# Design review: a minibinder against YlxG

The target was the FlaA locus uncharacterized protein YlxG from Bacillus subtilis.

Target sequence: MTSISSEYKLPEKTNTVSTNNSSLGKDEFLKILMTQVQNQDPLNPIDDKEFISQMATFSSLEQMMNLNTTMTQFVENQDPFTTYVDWMGKEVSWTDGKSATDKTGTVSSVKHFKGNYYLVLDDGTEISPANVMSVGQSSK

Starting binder: MSDEEKKRRAALVRIAAEAIGEYEESIEKYKKIKKTSVDKEFIEKIIKLIEAIKENLKELKKEFS

A model of the two together, with the target as the first chain:
């Protein structure tokens, strides 16, 4: 019995079920940001002075600060903790940079300590997710 | 230059400096997130984008200083 279903800890339903590919959402988000930043119209290109002039209003500066807030919220919602929790029960391959061969293990939990994430494997080994080379289904 | 315009320019420079500082803080946060991200390429694209915005804000601040 896990307490993952504890209603206290998790945000409820922020969105309907996503269809499949979150990488498409990232690319679309980048395209939206690029549109907001560059102000490009292929029929009417804007030179550097016009861009600076457009930015030289209080409203535009406020929009740039709001954009930064929005980008930060989006990047934090791509929080790797959720990704690593999805890895629980799966087999990872990893390297510590010392061994000539990759190592494998099944993820049993995710630990966040002093700003760092660690994967705890079934044998109690703690590894950095940055060293993970592949994630696969456990053959259990 | 009128007193109103001097006040406007000073306010724009001050707010631009504040925005630059917030962007710098976000960049450092994203670099930390990138260390543990499985999609480092996405985070790096975000960093490049907000660095470009920060440079534009610096040019605005310079123009109106």
């Amino acid at each position: 019995m896990t307490s993952i279903s504890s209603e206290y800890k998790l945000p409820e339903k922020t969105n309907t079920v996503s269809t499949n590919n979150s990488s498409l959402g990232k690319d679309e988000f980048l395209k939206i940001l690029m549109t907001q930043v560059q102000n490009q119209d292929p029929l009417n290109p804007i030179d550097d002075k016009e861009f600076i002039s457009q930015m030289a209003t209080f409203s535009s500066l406020e929009q740039m600060m709001n954009l930064n807030t929005t980008m930060t919220q989006f990047v934090e919602n791509q929080d790797p903790f959720t990704t690593y929790v999805d890895w629980m029960g799966k087999e990872v391959s990893w390297t510590d940079g010392k061994s000539a061969t990759d190592k494998t293990g099944t993820v049993s939990s995710v630990k966040h300590f002093k700003g760092n994430y660690y994967l705890v494997l079934d044998d109690g080994t703690e590894i950095s997710p940055a060293n993970v080379m592949s994630v696969g289904q456990s053959s259990k | 230059m009128s007193d109103e315009e001097k006040k406007r320019r000073a306010a724009l420079v001050r707010i631009a400096a504040e925005a630059i500082g917030e962007y710098e803080e976000s960049i450092e946060k994203y670099k930390k997130i990138k260390k543990t991200s499985v999609d480092k390429e996405f985070i790096e694209k975000i960093i490049k984008l907000i660095e470009a915005i920060k440079e534009n804000l610096k040019e605005l601040k310079k123009e109106f200083s």

Every structure and effect reported here came from computational prediction, not measurement.

## Round 1: binder E63

Introduced into the binder, E to W at position 63 probably compromised predicted affinity. The change replaced an acid on helix 2 with a large aromatic ring, but neither version docked reliably, so contacts offered no explanation. The starting design remained the reference, the best design so far.

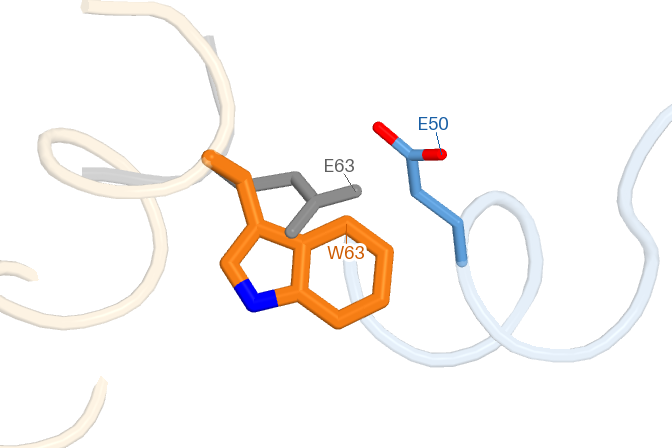
E to W at position 63 near target E50, with the old side chain in gray, the new one in orange and the target in blue. Only one of the repeated predictions is pictured each time, with dashes for its possible hydrogen bonds; some don't hold up in repeat predictions, and the text doesn't count them.

## Round 2: binder K40

K to W at position 40 was flagged for a probable loss of predicted affinity. Trading a flexible, positive side chain on helix 2 for tryptophan left the binder's placement uncertain, with no contacts to interpret. The change was dropped.

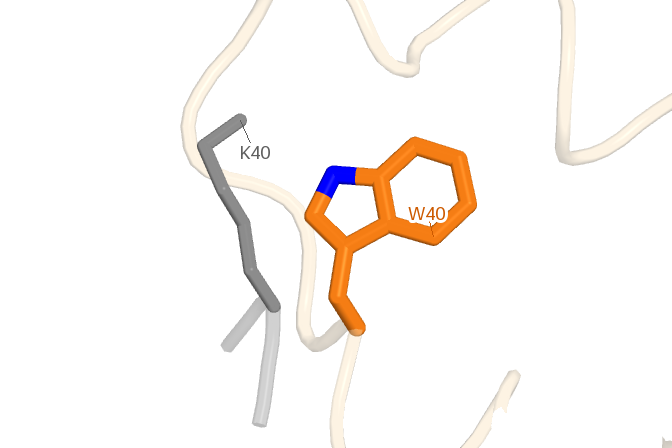
K to W at position 40, with no target residue near enough to draw.

## Round 3: binder A19

Modelling placed A to F at position 19 below the reference. Phenylalanine needs far more room than alanine and may not have fitted at this point on helix 1, though neither model was dependable enough to show it. A19 stayed.

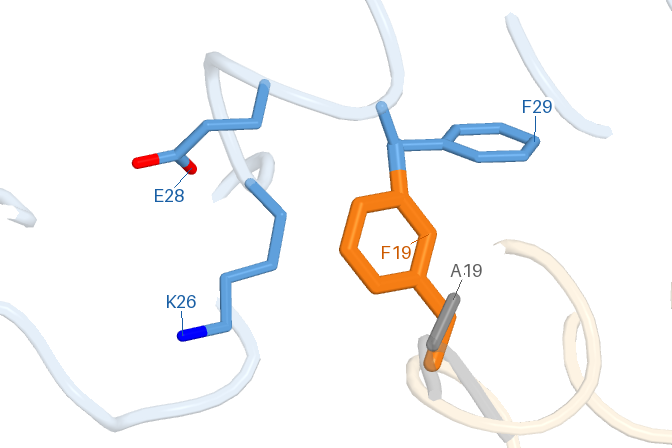
A to F at position 19, overlaid near target K26, E28 and F29.

## Round 4: binder E4

E to F at position 4 was predicted to make a better binder and became the reference. The complex now had a credible arrangement, with F4, near the start of helix 1, lying against target T35 and Q36. A neutral ring plausibly covered the carbon portions of those side chains more easily than a charged glutamate could.

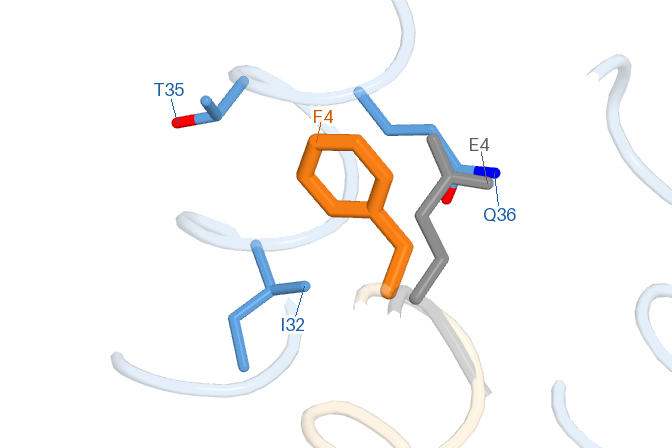
E to F at position 4, overlaid near target I32, T35 and Q36.

## Round 5: binder Y23

Computationally, the binder carrying Y to T at position 23 bound unfavorably compared with the reference. On helix 1, Y23 had rested against target M64 and N68 and hydrogen-bonded to the M64 backbone. With threonine, presumably too short to span that distance, the binder no longer had a well-defined placement. Y23 was retained.

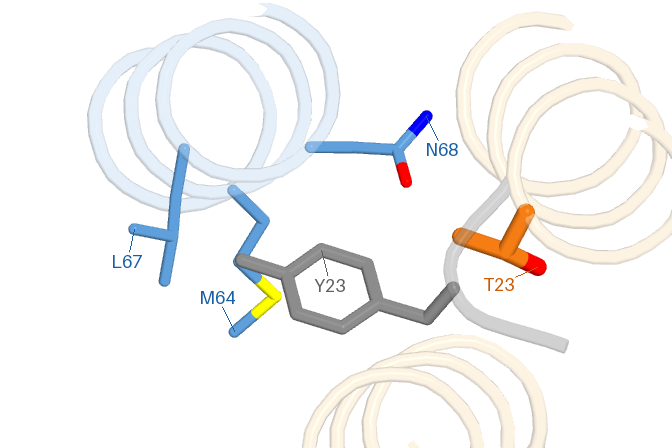
Y to T at position 23, beside target M64, L67 and N68.

## Round 6: binder E5

Once introduced, E to N at position 5 improved predicted affinity and was carried forward. E5 on helix 1 had sat against target E50, whereas N5 only grazed target E50 and Q54. Since contact became lighter, the likely benefit was the removal of a negative charge from beside another.

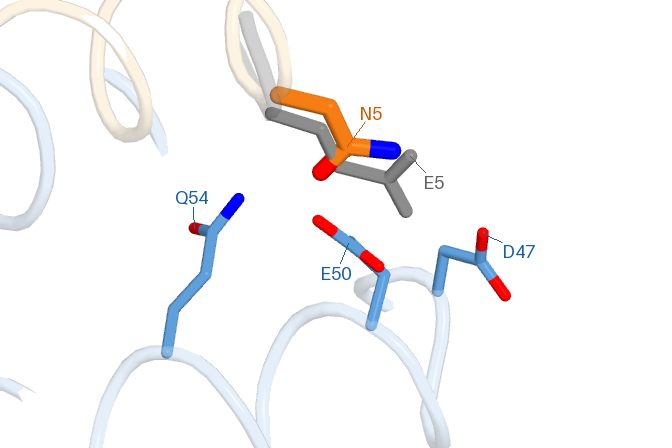
E to N at position 5, with target D47, E50 and Q54.

## Round 7: binder Y30

Y to L at position 30 was flagged as making little difference to predicted affinity, and the reference stood. Y30 on helix 1 had contacted target M71, T72 and V75, hydrogen-bonding to the side chain and backbone of T72. Leucine kept only the packing against T72 and V75. New contacts elsewhere, including a salt bridge from binder R8 to target D48, may have offset the losses.

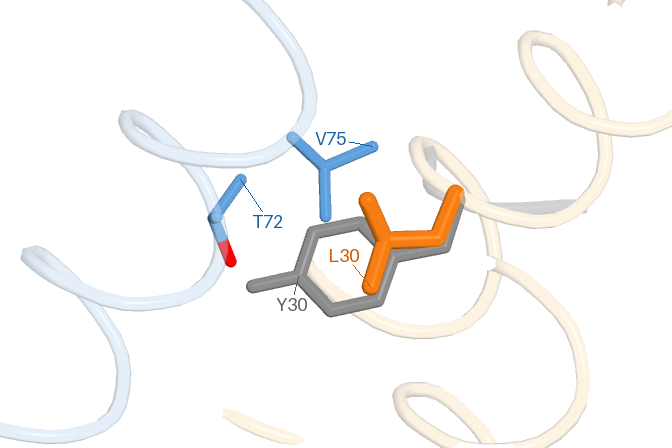
Y to L at position 30, overlaid near target T72 and V75.

## Round 8: binder N5

The prediction put N to Q at position 5 level with the reference, so N5 stayed. The longer amide turned a glancing contact into packing and a hydrogen bond with target E50, while binder E22 gained hydrogen bonds to target N20. The tie between the amides suggested that losing the charge mattered more than bonding to E50.

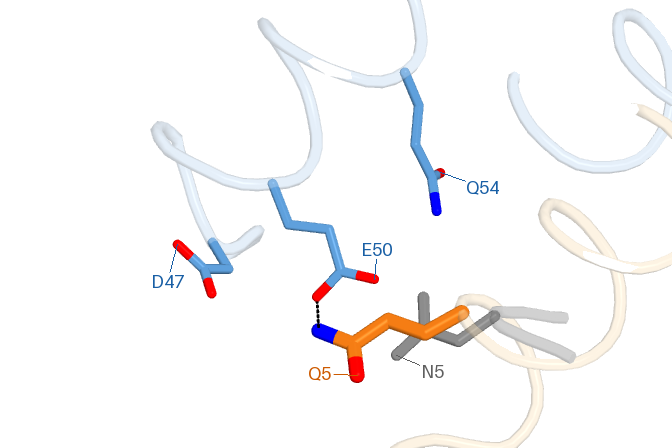
N to Q at position 5, with target D47, E50 and Q54.

## Round 9: binder F4

F to H at position 4 registered as a roughly neutral change in the model and was not adopted. Histidine kept the contact with target Q36 and exchanged T35 for I32. A more polar ring apparently could cover this patch too, although contacts also changed elsewhere, with binder R8 reaching target F51.

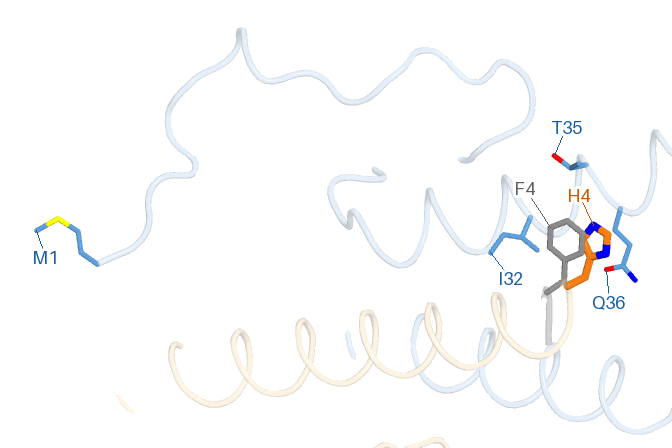
F to H at position 4, among target M1, I32, T35 and Q36.

## Round 10: binder Y30

In the computation, the binder with Y to F at position 30 bound comparably to the reference, which was kept. Removing the hydroxyl eliminated the hydrogen bonds to target T72, but the ring still lay against M71, T72 and V75. Together with the leucine result, this suggested that hydrophobic packing was sufficient here.

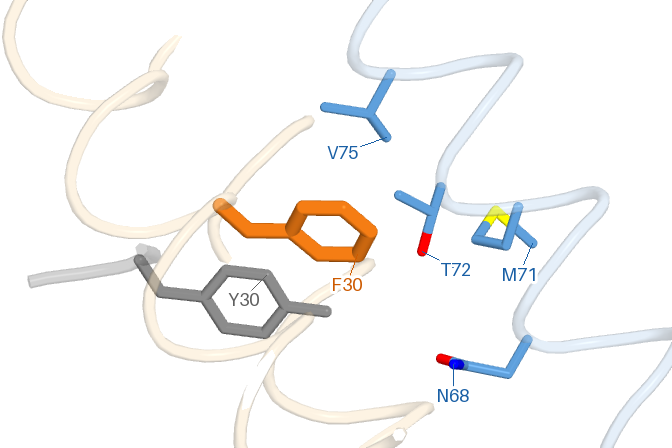
Y to F at position 30, with target N68, M71, T72 and V75.

## Round 11: binder T36

Introducing T to I at position 36 left predicted affinity about the same. T36 on helix 1 had no consistent partner, while isoleucine reached target H112 and Y117. Other contacts came and went, with binder F4 losing target T35, and the added hydrophobic contact brought no net benefit. T36 was retained.

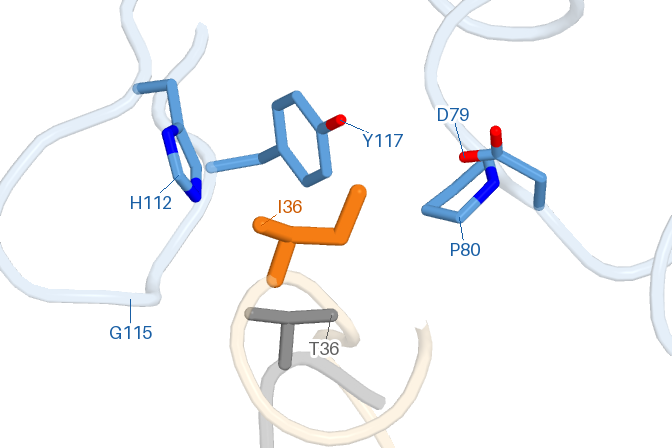
T to I at position 36, near target D79, P80, H112 and Y117.

## Round 12: binder L12

L to W at position 12 was flagged for a large loss of predicted affinity and was rejected. L12 on helix 1 had nestled among target F29, Q54, T57 and F58, whereas the tryptophan variant could not be placed reliably. This partly aromatic pocket suited leucine and probably lacked room for the much larger indole.

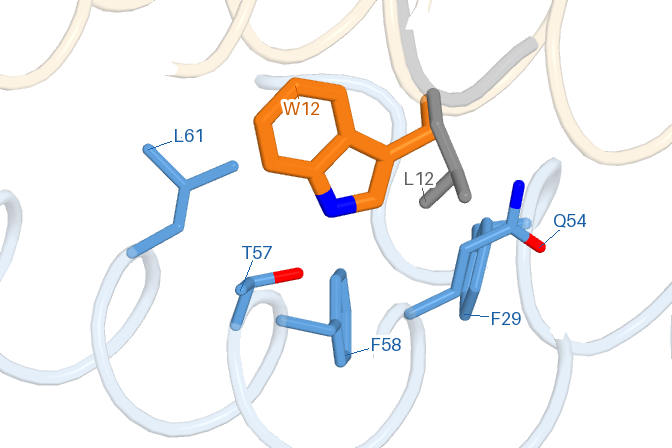
L to W at position 12, overlaid among target F29, Q54, T57, F58 and L61.

## Round 13: binder Y23

Modelled again, now with N5 present, Y to T at position 23 fell below the reference and was discarded. Threonine lost tyrosine's packing and backbone hydrogen bond with target M64 and only brushed N68. The binder shifted, separating its A11 from target E28 and its L12 from target T57. Both tests suggested that tyrosine helped hold helix 1 in place.

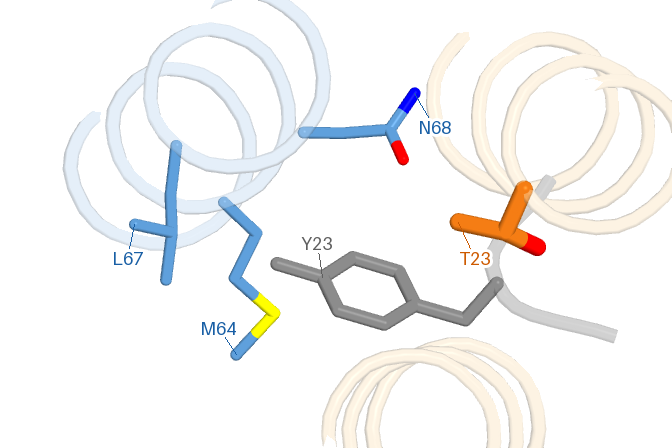
Y to T at position 23, with target M64, L67 and N68.

## Round 14: binder I33

I to R at position 33 was predicted to make a far worse binder, so I33 stayed. This helix 1 residue had leaned on target V75 and D79, and with arginine no trustworthy arrangement emerged. Despite the nearby acid, a long, charged side chain seemed a poor substitute for compact hydrophobic contact with V75.

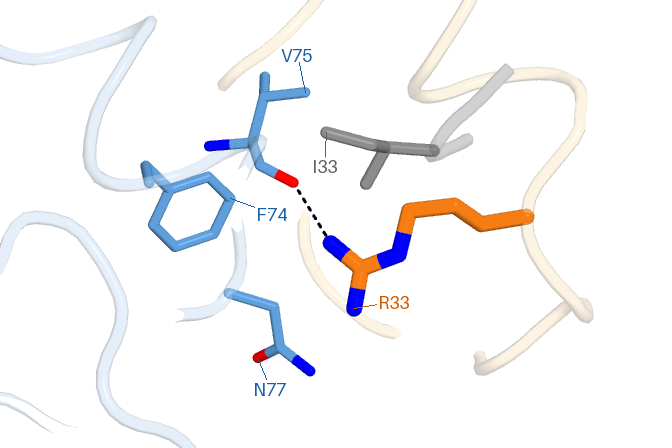
I to R at position 33, overlaid near target F74, V75 and N77.

## Round 15: binder F42

Computationally, the binder carrying F to V at position 42 bound about as well as the reference. F42 on helix 2 had rested against target F74, which the smaller valine scarcely reached. Either that aromatic contact contributed little, or gains such as a salt bridge between binder R8 and target D48 compensated. The reference was unchanged.

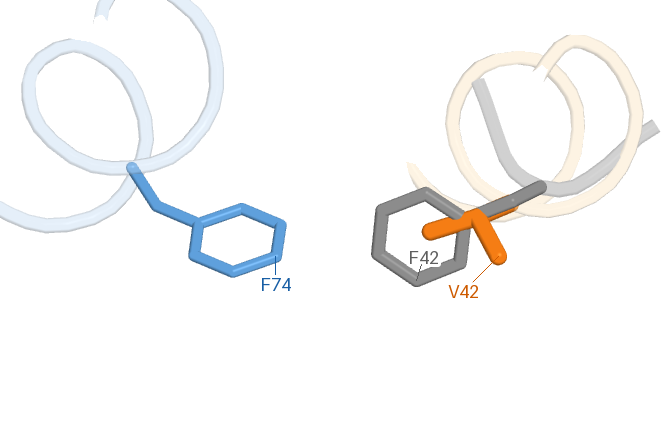
F to V at position 42, overlaid near target F74.

## Round 16: binder A16

With A to I at position 16 introduced, predicted affinity was roughly conserved. Both side chains met target L61 from helix 1. The extra bulk seemed to redistribute contacts: binder I33 and I43 gained target Q78, while binder L60 lost target T57 and L61. A16 was kept.

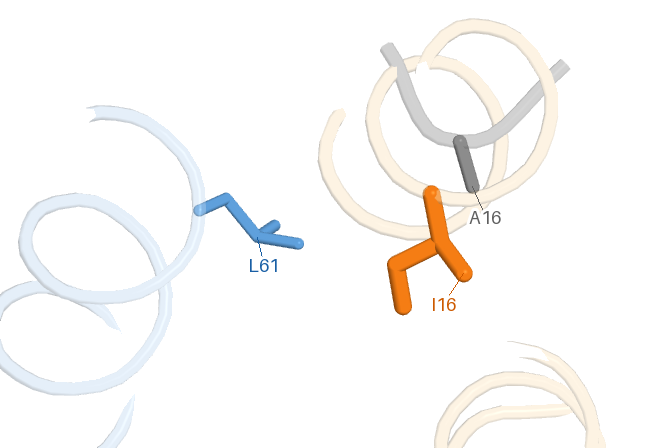
A to I at position 16, beside target L61.

## Round 17: binder F64

F to Y at position 64 was flagged for a slight gain in predicted affinity and became the reference. The ring, near the end of helix 2, still lay against target T57, and tyrosine added a hydrogen bond to that residue. Gaining a polar partner without giving up packing plausibly explained the small benefit.

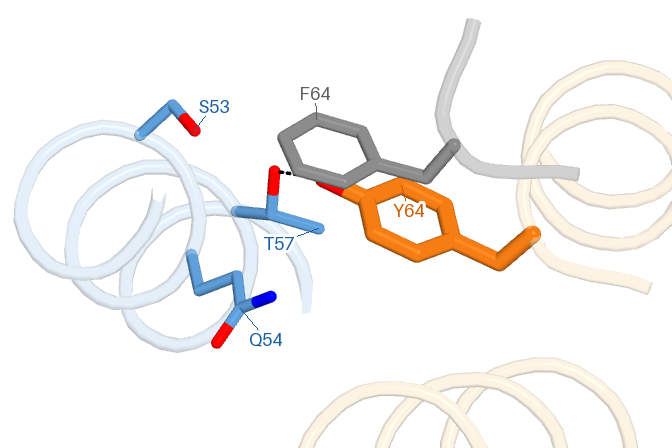
F to Y at position 64, with target S53, Q54 and T57.

## Round 18: binder S26

Modelling placed S to Q at position 26 far below the reference, and S26 stayed. Serine on helix 1 had hydrogen-bonded to target N68 and T72, while the glutamine variant had no dependable placement. Glutamine can also form hydrogen bonds, so its length was the likely problem where the helices approached closely.

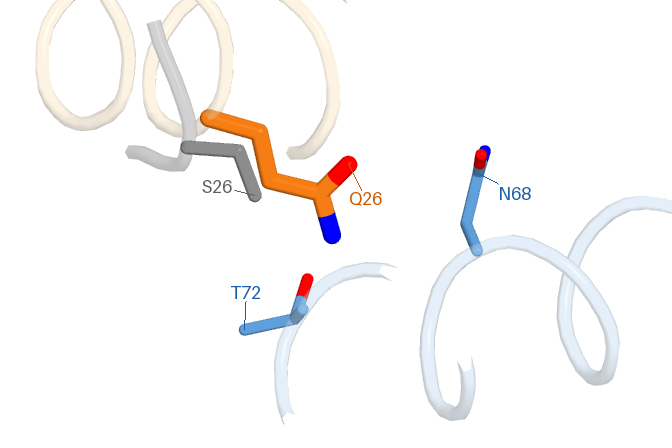
S to Q at position 26, beside target N68 and T72.

## Round 19: binder I50

I to A at position 50 was predicted to make a slightly better binder and was carried forward. I50 on helix 2 had pressed against target M71. Alanine hardly reached it, and binder I46 lost its M71 contact too. The contacts did not explain the gain, though reduced crowding or alanine's preference for helices may have contributed.

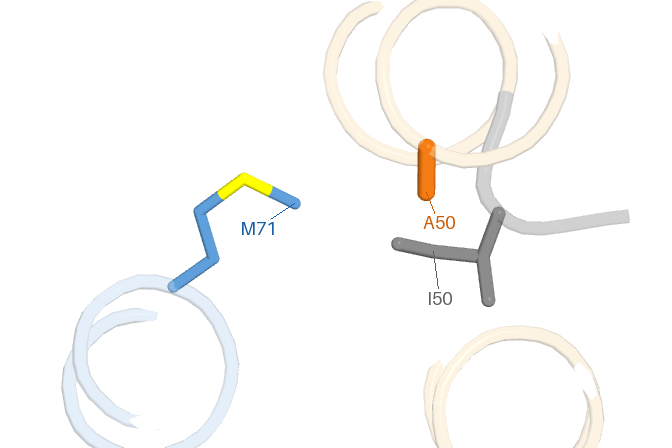
I to A at position 50, beside target M71.

## The best design and what the predictions favored

The best design combined E to F at position 4, E to N at position 5, I to A at position 50 and F to Y at position 64. It ranked far above the start in predicted binding, with moderate confidence in its modelled interface.

Final binder: MSDFNKKRRAALVRIAAEAIGEYEESIEKYKKIKKTSVDKEFIEKIIKLAEAIKENLKELKKEYS

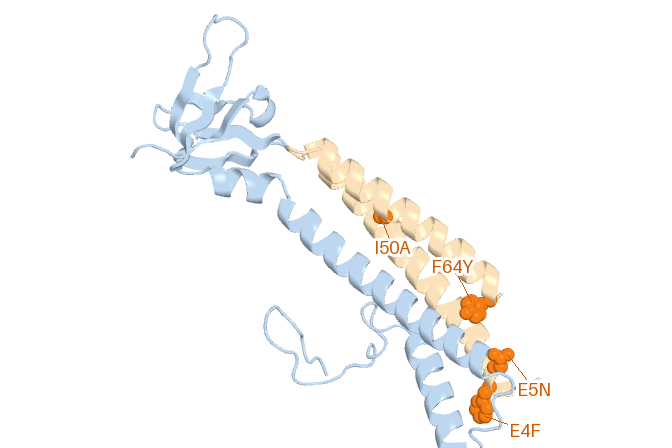
The whole final complex, with the target in pale blue, the binder in pale orange and side chains that differ from the start as orange spheres.

Helix 1 carried most of the interface. The predictions favored a medium-sized hydrophobic residue at binder position 12 against target F29 and F58, tyrosine at 23 reaching target M64, a small polar residue at 26 beside target N68 and T72, and a compact hydrophobic residue at 33 against target V75. Binder R8, I15 and E18 also made extensive contacts but were never varied.

Toward the binder's ends, the models preferred a ring at position 4, a neutral amide at 5 near target E50 and, slightly, tyrosine at 64 for target T57. Alanine had a small edge at 50. Position 30 accepted tyrosine, phenylalanine or leucine, and 16, 36 and 42 tolerated the hydrophobic replacements tried.

The predictions argued against acids at binder positions 4 and 5, extra bulk at 12 or 26, a short side chain at 23 and arginine at 33. Large aromatics at 19, and probably at 40 and 63, were also disfavored, although they were tested only in a binder with no reliable placement.